# Nanobody mutants against a Uma2 family endonuclease

Target, a Uma2 family endonuclease from Micromonosporaceae: MVALEEECPDDYDVTQAVEVRINRTRSFIPDVLVTTSTAAAREPSRYEAHEVVLAVEIVSPSTRSIDRVLKPTLYAQAGIPFYWRIEVEDDGLVVHTYKIDAVNEVYLETGRWTKFVDTGEPFPVNLSVDRITPRRR

Starting nanobody, numbered sequentially along the chain: DVQLVESGGGLVQPGGSLRLSCAASESIASIPQLAWYRQGPGEQRELVAVIINPRLKQYADSVKGRFTISRDNAKNMVYLLMSNLRPEDTAVYYCNRRSGSPWGQGTQVTVSS

Co-folded model of the target and the binder:
């Protein structure tokens, strides 16, 4: 979170542990969110999906595959434009970055990053993967 | 809730052009993406175009190369420039944010010779 906040332009705000309403019956709490600064200035207890620019999920070893498929499927259906998935793979932590295909309501992978996330979306970002990752237990 | 009011529809010949406008009742600066949808007779409403900040625009395959979405946050306006119109573009057009907002009245576009 801190590393992403350092790169975040004034137009956007980075936060953690805030609920996002995906549809009329379902909400999730992404690990990290990026919203517009205007939306964040209201200090909401919950964001609506249309206020979210980026949702970041850190996949835990205990997470079922349905949770790994269900959340990004619902985020894309709600129109959240950017999505990052962080998980442990063969070579350590990996960040997968995605952008929305709004017409088909699915995410398209834009990168797989093992050392640095280097992307221009949602804004210019160059972050070391180890600065994003949670502490090991 | 933000209200979004569509205008600029009308009757046009095939090959013609129209620009649709969408006026917002409050600031759209807090809304990271805005979209145009359309609903033809007896059809489901479908996404036509979306704009996610100035850098990302996406279009349905049926309108790529012919339609252009834009937004002007200072004026609280969203636009859809439609070119080379075809009879199958006949529909009521709506603007909205991607989820959770009430639909406006829409604006009718009719493409007929």
């Amino acid at each position: 979170m801190v590393a992403l906040e350092e790169e975040c332009p004034d137009d956007y705000d980075v936060t953690q542990a805030v609920e996002v309403r995906i549809n009329r019956t379902r909400s999730f709490i992404p690990d990290v969110l990026v919203t517009t600064s205007t939306a964040a200035a209201r200090e909401p207890s919950r964001y609506e999906a249309h206020e979210v620019v980026l949702a970041v999920e850190i996949v835990s070893p205990s997470t079922r595959s349905i949770d790994r498929v269900l959340k990004p499927t619902l985020y894309a259906q709600a129109g959240i434009p950017f999505y990052w998935r962080i998980e442990v793979e063969d070579d350590g932590l990996v960040v997968h970055t995605y952008k929305i295909d709004a017409v088909n309501e699915v995410y398209l992978e834009t990168g797989r990053w093992t050392k640095f996330v280097d992307t221009g979306e949602p804004f210019p970002v160059n972050l070391s993967v180890d600065r994003i990752t949670p502490r090991r237990r | 809730d933000v209200q979004l009011v569509e205008s600029g529809g009308g009757l046009v010949q095939p090959g013609g052009s129209l620009r649709l406008s969408c006026a917002a009742s409050e600031s759209i600066a807090s809304i990271p993406q805005l979209a145009w949808y359309r609903q033809g007779p007896g059809e489901q409403r479908e996404l036509v175009a979306v704009i996610i900040n100035p850098r990302l625009k996406q279009y349905a395959d049926s309108v790529k190369g012919r339609f252009t979405i834009s937004r002007d946050n200072a004026k609280n306006m969203v636009y859809l420039l439609m070119s080379n119109l075809r009879p199958e573009d006949t529909a009521v057009y709506y603007c909205n944010r991607r989820s959770g907002s009430p639909w406006g009245q829409g604006t009718q576009v009719t493409v007929s010779s």

All structures and binding effects here are computed predictions rather than measurements.

## V50D

V50D on the binder: predicted binding far down against the starting design. In CDR2, V50 rests against target A102, whereas the aspartate mutant cannot be placed reliably on the target. Burying a charge beside an alanine methyl group is a plausible penalty, though there are no new contacts to check. The starting design remains the current lead.

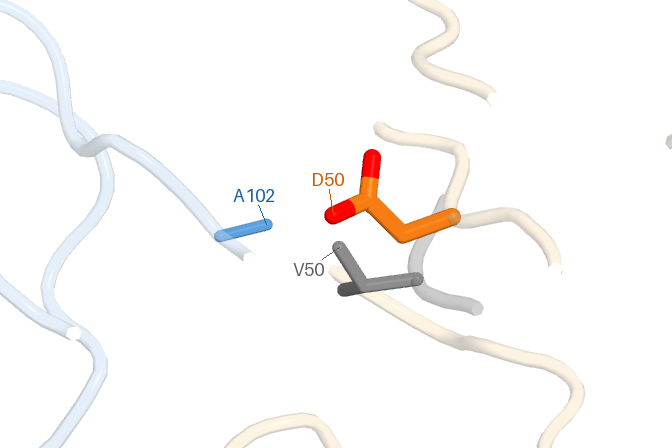
V50D beside target A102, with the old side chain in gray, the new one in orange and the target in blue. Each close-up shows one of several predicted models, with close polar atoms joined by dashes; a bond that most other predictions lack is treated as absent in the text.

## S30G/Y59W

The model suggests that S30G/Y59W leaves affinity about where it was. In CDR1, S30 only grazes target T36 and T38, while glycine makes a backbone hydrogen bond to T36. CDR2 position 59 hardly reaches target V103 with either ring, and binder V50 loses its contact with target A102. Gain and loss may cancel; neither mutation is kept.

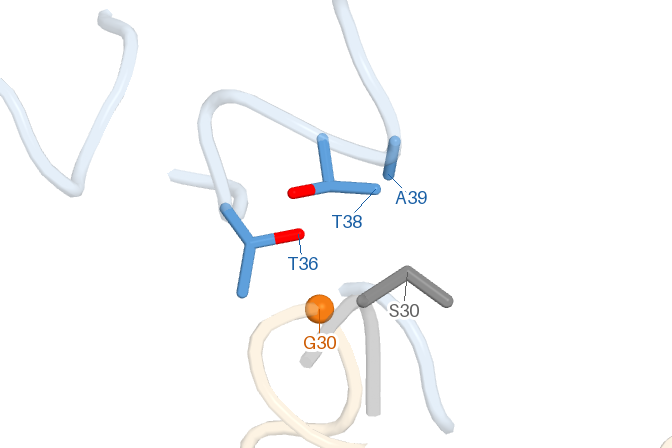
S30G with target T36, T38 and A39.

## Y59F

Mutant Y59F behaves in the prediction as a binder equivalent to the current lead. With or without its hydroxyl, the ring just brushes target V103, so this position probably contributes little. Y59 stays.

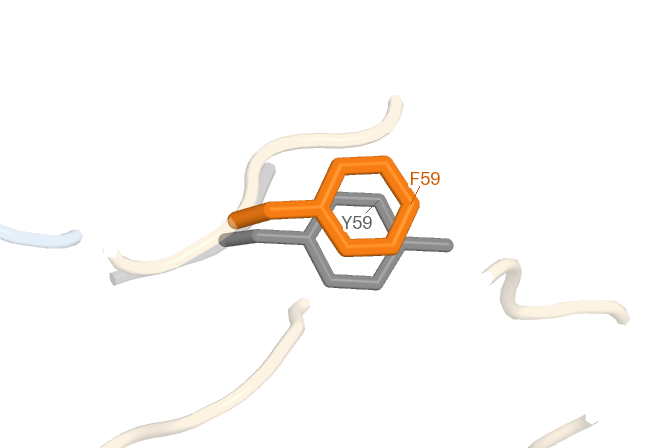
Y59F, with no target residue close enough to draw.

## P32V

With P32V, predicted binding improves. The CDR1 proline lies against target T36 and V53. Valine keeps V53, adds target H50, E51, V52 and P81, and forms a backbone-to-backbone hydrogen bond with H50. Nearby, binder A29 and S30 settle against target T38 and A39, respectively.

Proline lacks an amide hydrogen and restricts the backbone, so replacing it plausibly lets this loop pair with the target's main chain and sit closer. P32V becomes the current lead.

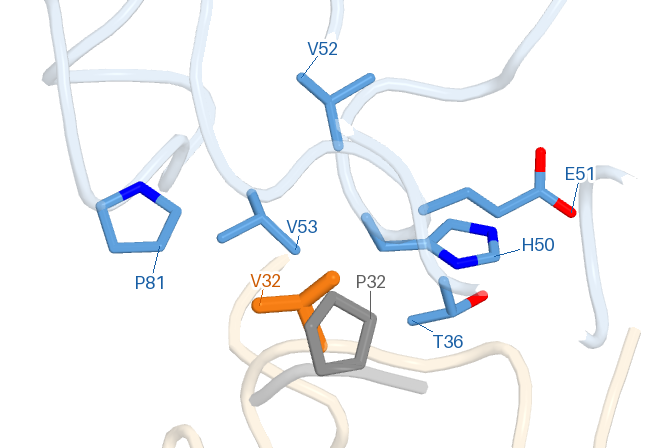
P32V among target T36, H50, E51, V52, V53 and P81.

## P54R

Flagging P54R: probably looser than the current lead, as modelled. P54 in CDR2 has no lasting contact with the target. Arginine gains a salt bridge to target D11, and binder N53 comes against target Y12. These gains do not explain the decline; the proline may be holding the loop in a useful shape. P54 stays.

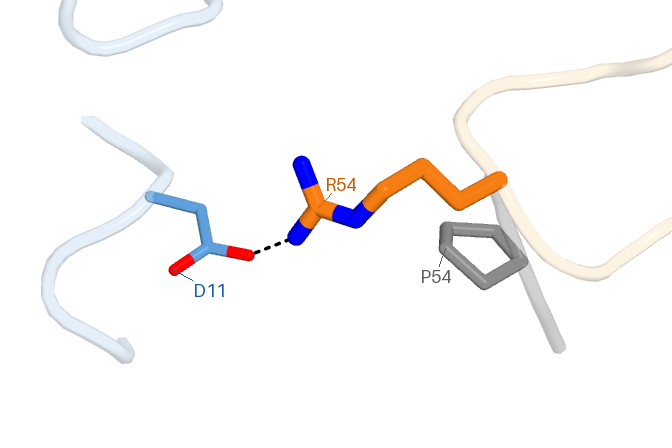
P54R with target D11.

## S30T/Q33Y

S30T/Q33Y on the binder: computed binding flat against the current lead. In CDR1, threonine keeps serine's contacts with target T38 and A39 but lacks the backbone hydrogen bond that S30 now makes to target T36. Tyrosine trades Q33's hydrogen bond to the target G79 backbone for packing against G79 and A102.

Elsewhere, binder P54 meets target Y12, and binder R98 moves its hydrogen bond from the backbone of target A102 to that of Q77. The exchanges appear to balance, and the pair is not kept.

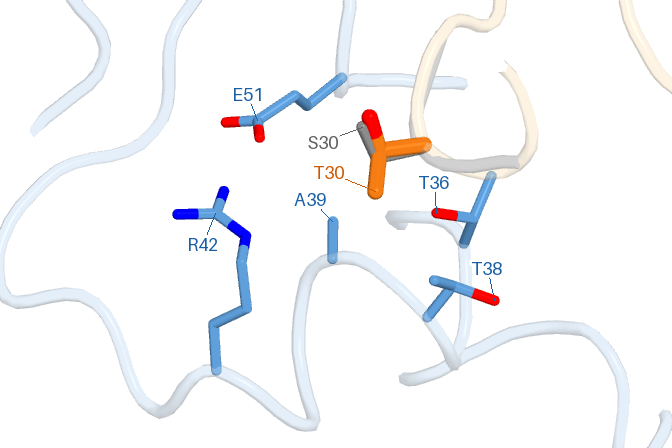
S30T with target T36, T38, A39, R42 and E51.

## I31V

The model suggests that I31V leaves affinity essentially unchanged. In CDR1, I31 skims target H50, while the shorter valine sits more firmly against it. That closer contact brings no evident benefit, so I31 stays.

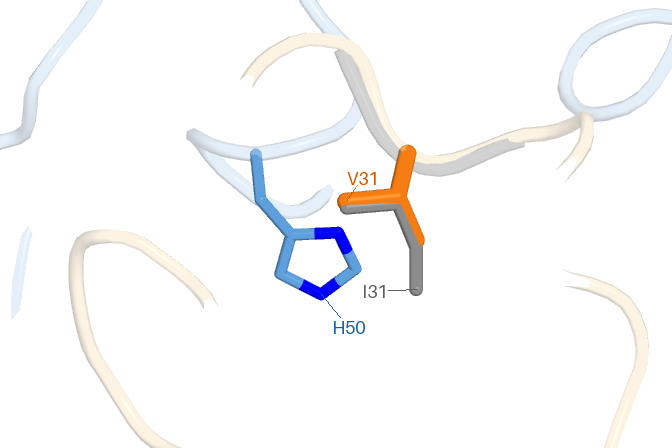
I31V beside target H50.

## V32Y/R98I

Mutant V32Y/R98I is predicted to be a poorer binder than the current lead. Tyrosine retains the backbone bond to target H50 and the contacts with V53 and P81, but its other packing shifts from target H50, E51 and V52 to Y12 and T36. Binder Q33 gains contact with target P81.

In CDR3, R98 has a salt bridge to target E105, touches target A102 and hydrogen-bonds to its backbone. Isoleucine gives these up for contact with target G79. The tyrosine may be too bulky, or the isoleucine may replace too little; the pair cannot tell us which. Both are dropped.

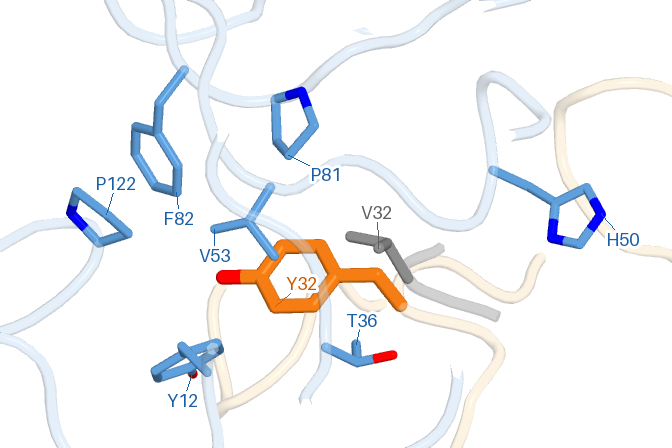
V32Y among target Y12, T36, H50, V53, P81, F82 and P122.

## R98F/S99V

With R98F/S99V, modelled binding improves greatly. Phenylalanine gives up arginine's salt bridge to target E105 and hydrogen bond to A102, and lies across target G79, I100 and A102. Next along CDR3, valine rests on target A78, which serine scarcely reaches. Binder Q33 also gains target P81, and binder L56 gains target E121 and P122.

This patch seems to reward nonpolar cover: glycine and alanine leave room for a flat ring, and an exposed salt bridge is often worth little in water. Neither mutation is tested alone, so the credit belongs to the pair. Both join P32V in the current lead.

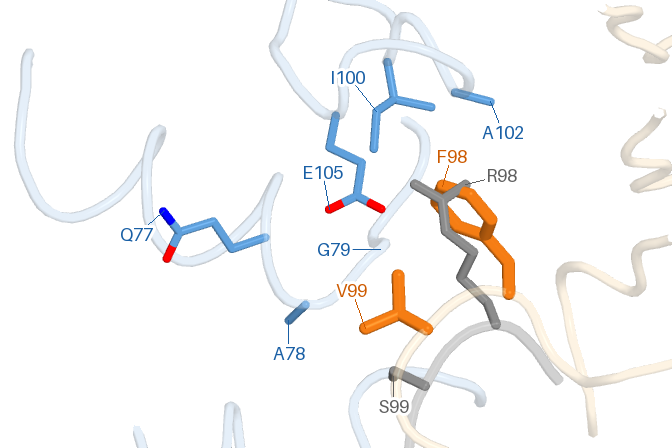
R98F/S99V with target Q77, A78, G79, I100, A102 and E105.

## L56I

Flagging L56I: expected to be much looser than the current lead. In CDR2, leucine spans target F82, E121 and P122, while isoleucine loses E121. Binder Q58 also loses its hydrogen bond and packing with target A102, and binder S30 its backbone bond to target T36. Moving the side-chain branch next to the backbone may disturb how CDR2 sits, even with size and hydrophobicity unchanged. L56 stays.

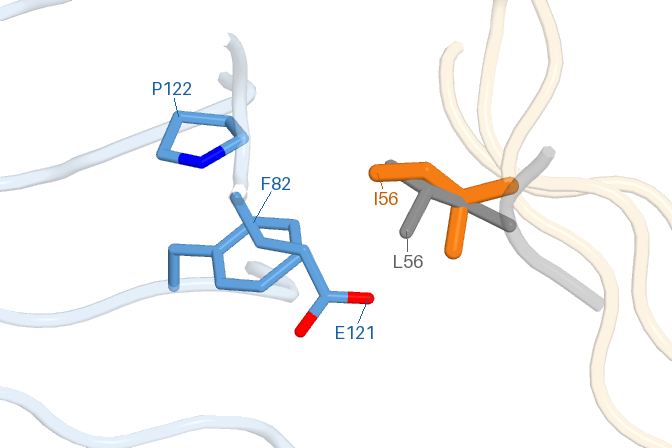
L56I with target F82, E121 and P122.

## L34M/L56I

L34M/L56I on the binder: predicted binding sharply down against the current lead. CDR1 position 34 makes no persistent target contact as either residue. I56 holds only target F82, and binder Q58 again stops leaning on target A102. Binder I31 gains contact with target H50, and binder N53 a backbone hydrogen bond to target Y12, without rescuing the mutant. L56I alone suffices for a large drop, so the effect of L34M is unclear. Neither is kept.

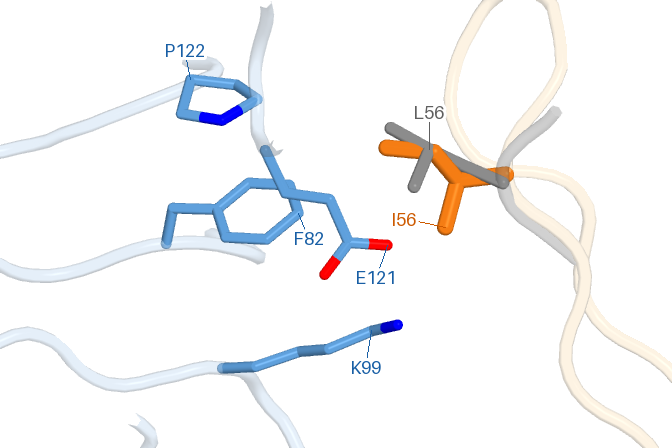
L56I with target F82, K99, E121 and P122.

## P54R on the P32V/R98F/S99V background

The model suggests that P54R leaves affinity far lower than that of the current lead. Proline has no stable target contact, and this time arginine only grazes target D11. Binder N53 gains a hydrogen bond to D11 and contact with target Y12, while binder R55 meets target P9.

Meanwhile, binder S30 loses its bond to target T36, and binder Q58 its bond and packing with target A102. A reshaped CDR2 may be gaining peripheral contacts at the expense of the overall fit. The mutation is dropped.

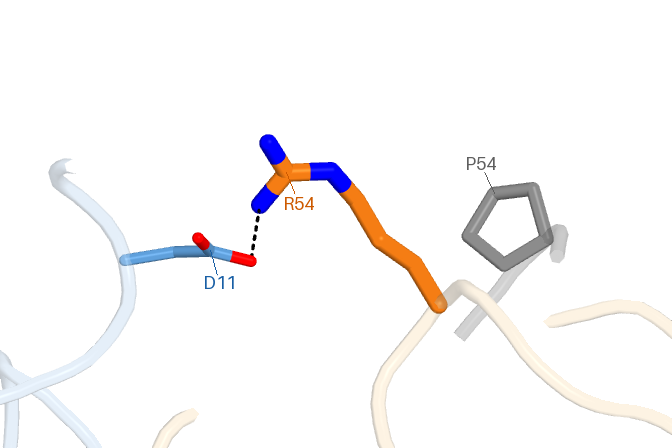
P54R near target D11, with the old binder laid onto the new pose.

## P54R/L56I

Mutant P54R/L56I behaves computationally as a severely compromised binder. Unlike proline, R54 reaches target D11, but only faintly. Binder R55 forms a salt bridge with D11, and binder N53 hydrogen-bonds to it and touches target Y12. I56 retains leucine's contacts with target F82, E121 and P122.

Even so, binder S30's bond to target T36 and binder Q58's hold on target A102 disappear. Preserving local contacts evidently does not guarantee the rest of the interface. The current lead stands.

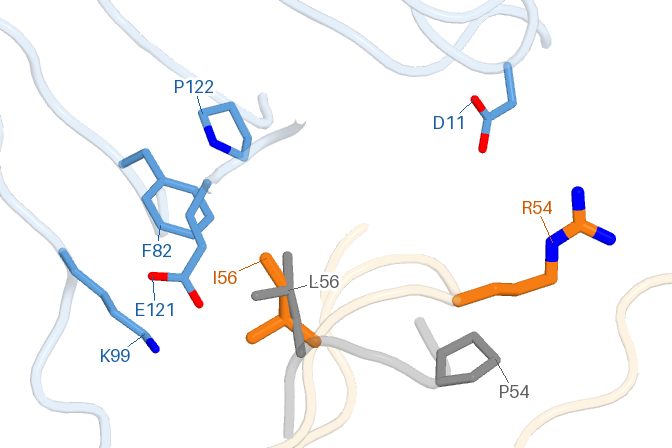
P54R/L56I with target D11, F82, K99, E121 and P122.

## P54R/K57T

With P54R/K57T, predicted binding weakens greatly. Neither CDR2 position engages the target steadily, before or after. Binder N53 again picks up target D11 and Y12, while binder S30 loses its bond to target T36 and binder Q58 its packing against target A102. K57T is not isolated, but the pattern resembles P54R alone and fits a structural role for the proline. Both are dropped.

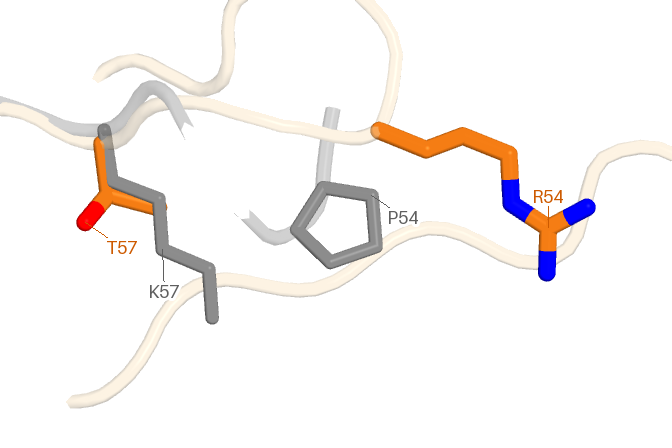
P54R/K57T, with the old binder laid onto the new pose and no target residue close enough to draw.

## N53G

Flagging N53G: probably far looser than the current lead, by the prediction. Asparagine and glycine both merely brush target Y12, so direct contact does not explain the result. Binder S30 loses its bond to target T36, and binder Q33 and L56 lose target P81 and E121, respectively, although binder F98 gains target E105. Glycine may make CDR2 too flexible. N53 stays.

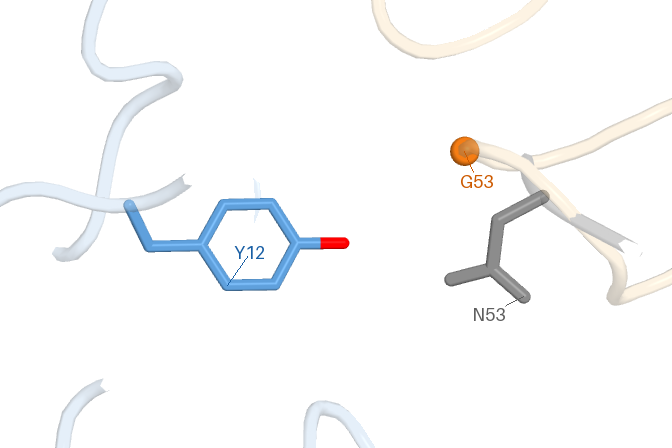
N53G beside target Y12.

## S30P/I31L

S30P/I31L on the binder: computed binding far down against the current lead. Locally, CDR1 looks intact: proline keeps serine's backbone bond to target T36 and contacts with T38 and A39, and leucine meets target H50 more fully than isoleucine does. Farther off, binder Q33 loses target P81, and binder L56 loses target E121 and P122. An altered CDR1 may tilt the binder, though neither mutation can be singled out. Neither is kept.

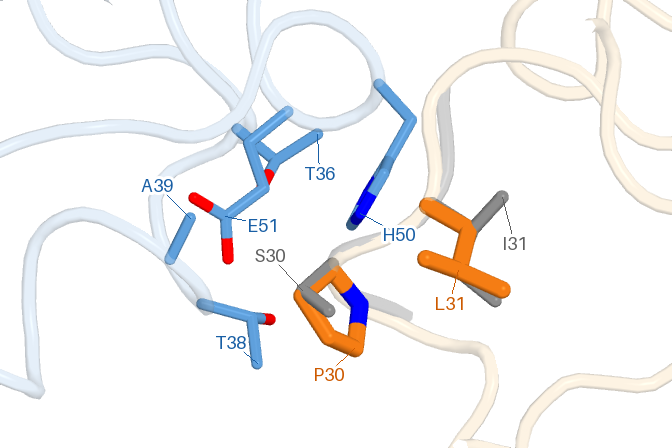
S30P/I31L with target T36, T38, A39, H50 and E51.

## Final design: P32V/R98F/S99V

The best design overall is P32V/R98F/S99V, which has a confidently modelled interface and is predicted to bind far better than the start.

Final sequence: DVQLVESGGGLVQPGGSLRLSCAASESIASIVQLAWYRQGPGEQRELVAVIINPRLKQYADSVKGRFTISRDNAKNMVYLLMSNLRPEDTAVYYCNRFVGSPWGQGTQVTVSS

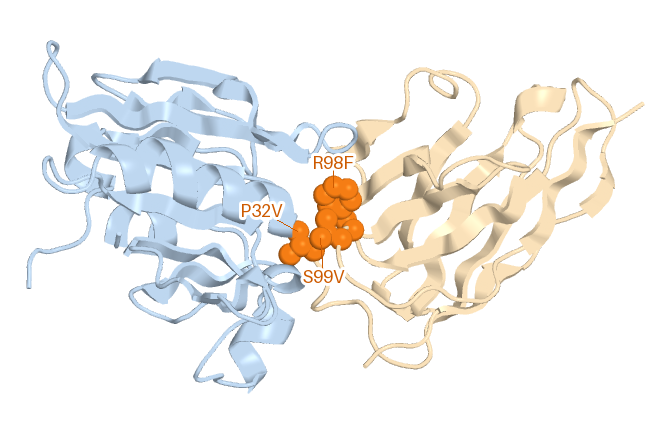
The final complex, with the target in pale blue, the binder in pale orange and the side chains changed by P32V/R98F/S99V as orange spheres.

## What this target wants

In CDR1, the predictions favor a compact nonpolar valine at binder position 32, bonded through its backbone to target H50 and nestled against V53 and P81. In CDR3, they favor an aromatic at 98 paired with a small hydrophobe at 99, covering target A78, G79, I100 and A102. In CDR2, hydrophobic I52 and L56 cover target F82, and binder Q58 bonds to the backbone of target I100 and A102. Binder S30, Q33 and R97 add hydrogen bonds, while framework L47 covers target A102 and V103.

The predictions argue against aspartate at binder position 50, isoleucine at 56, and the pairs V32Y/R98I and S30P/I31L. They also favor keeping binder N53 and P54, which scarcely contact the target but probably shape CDR2. New polar contacts with target D11 do not make up for replacing that proline with arginine.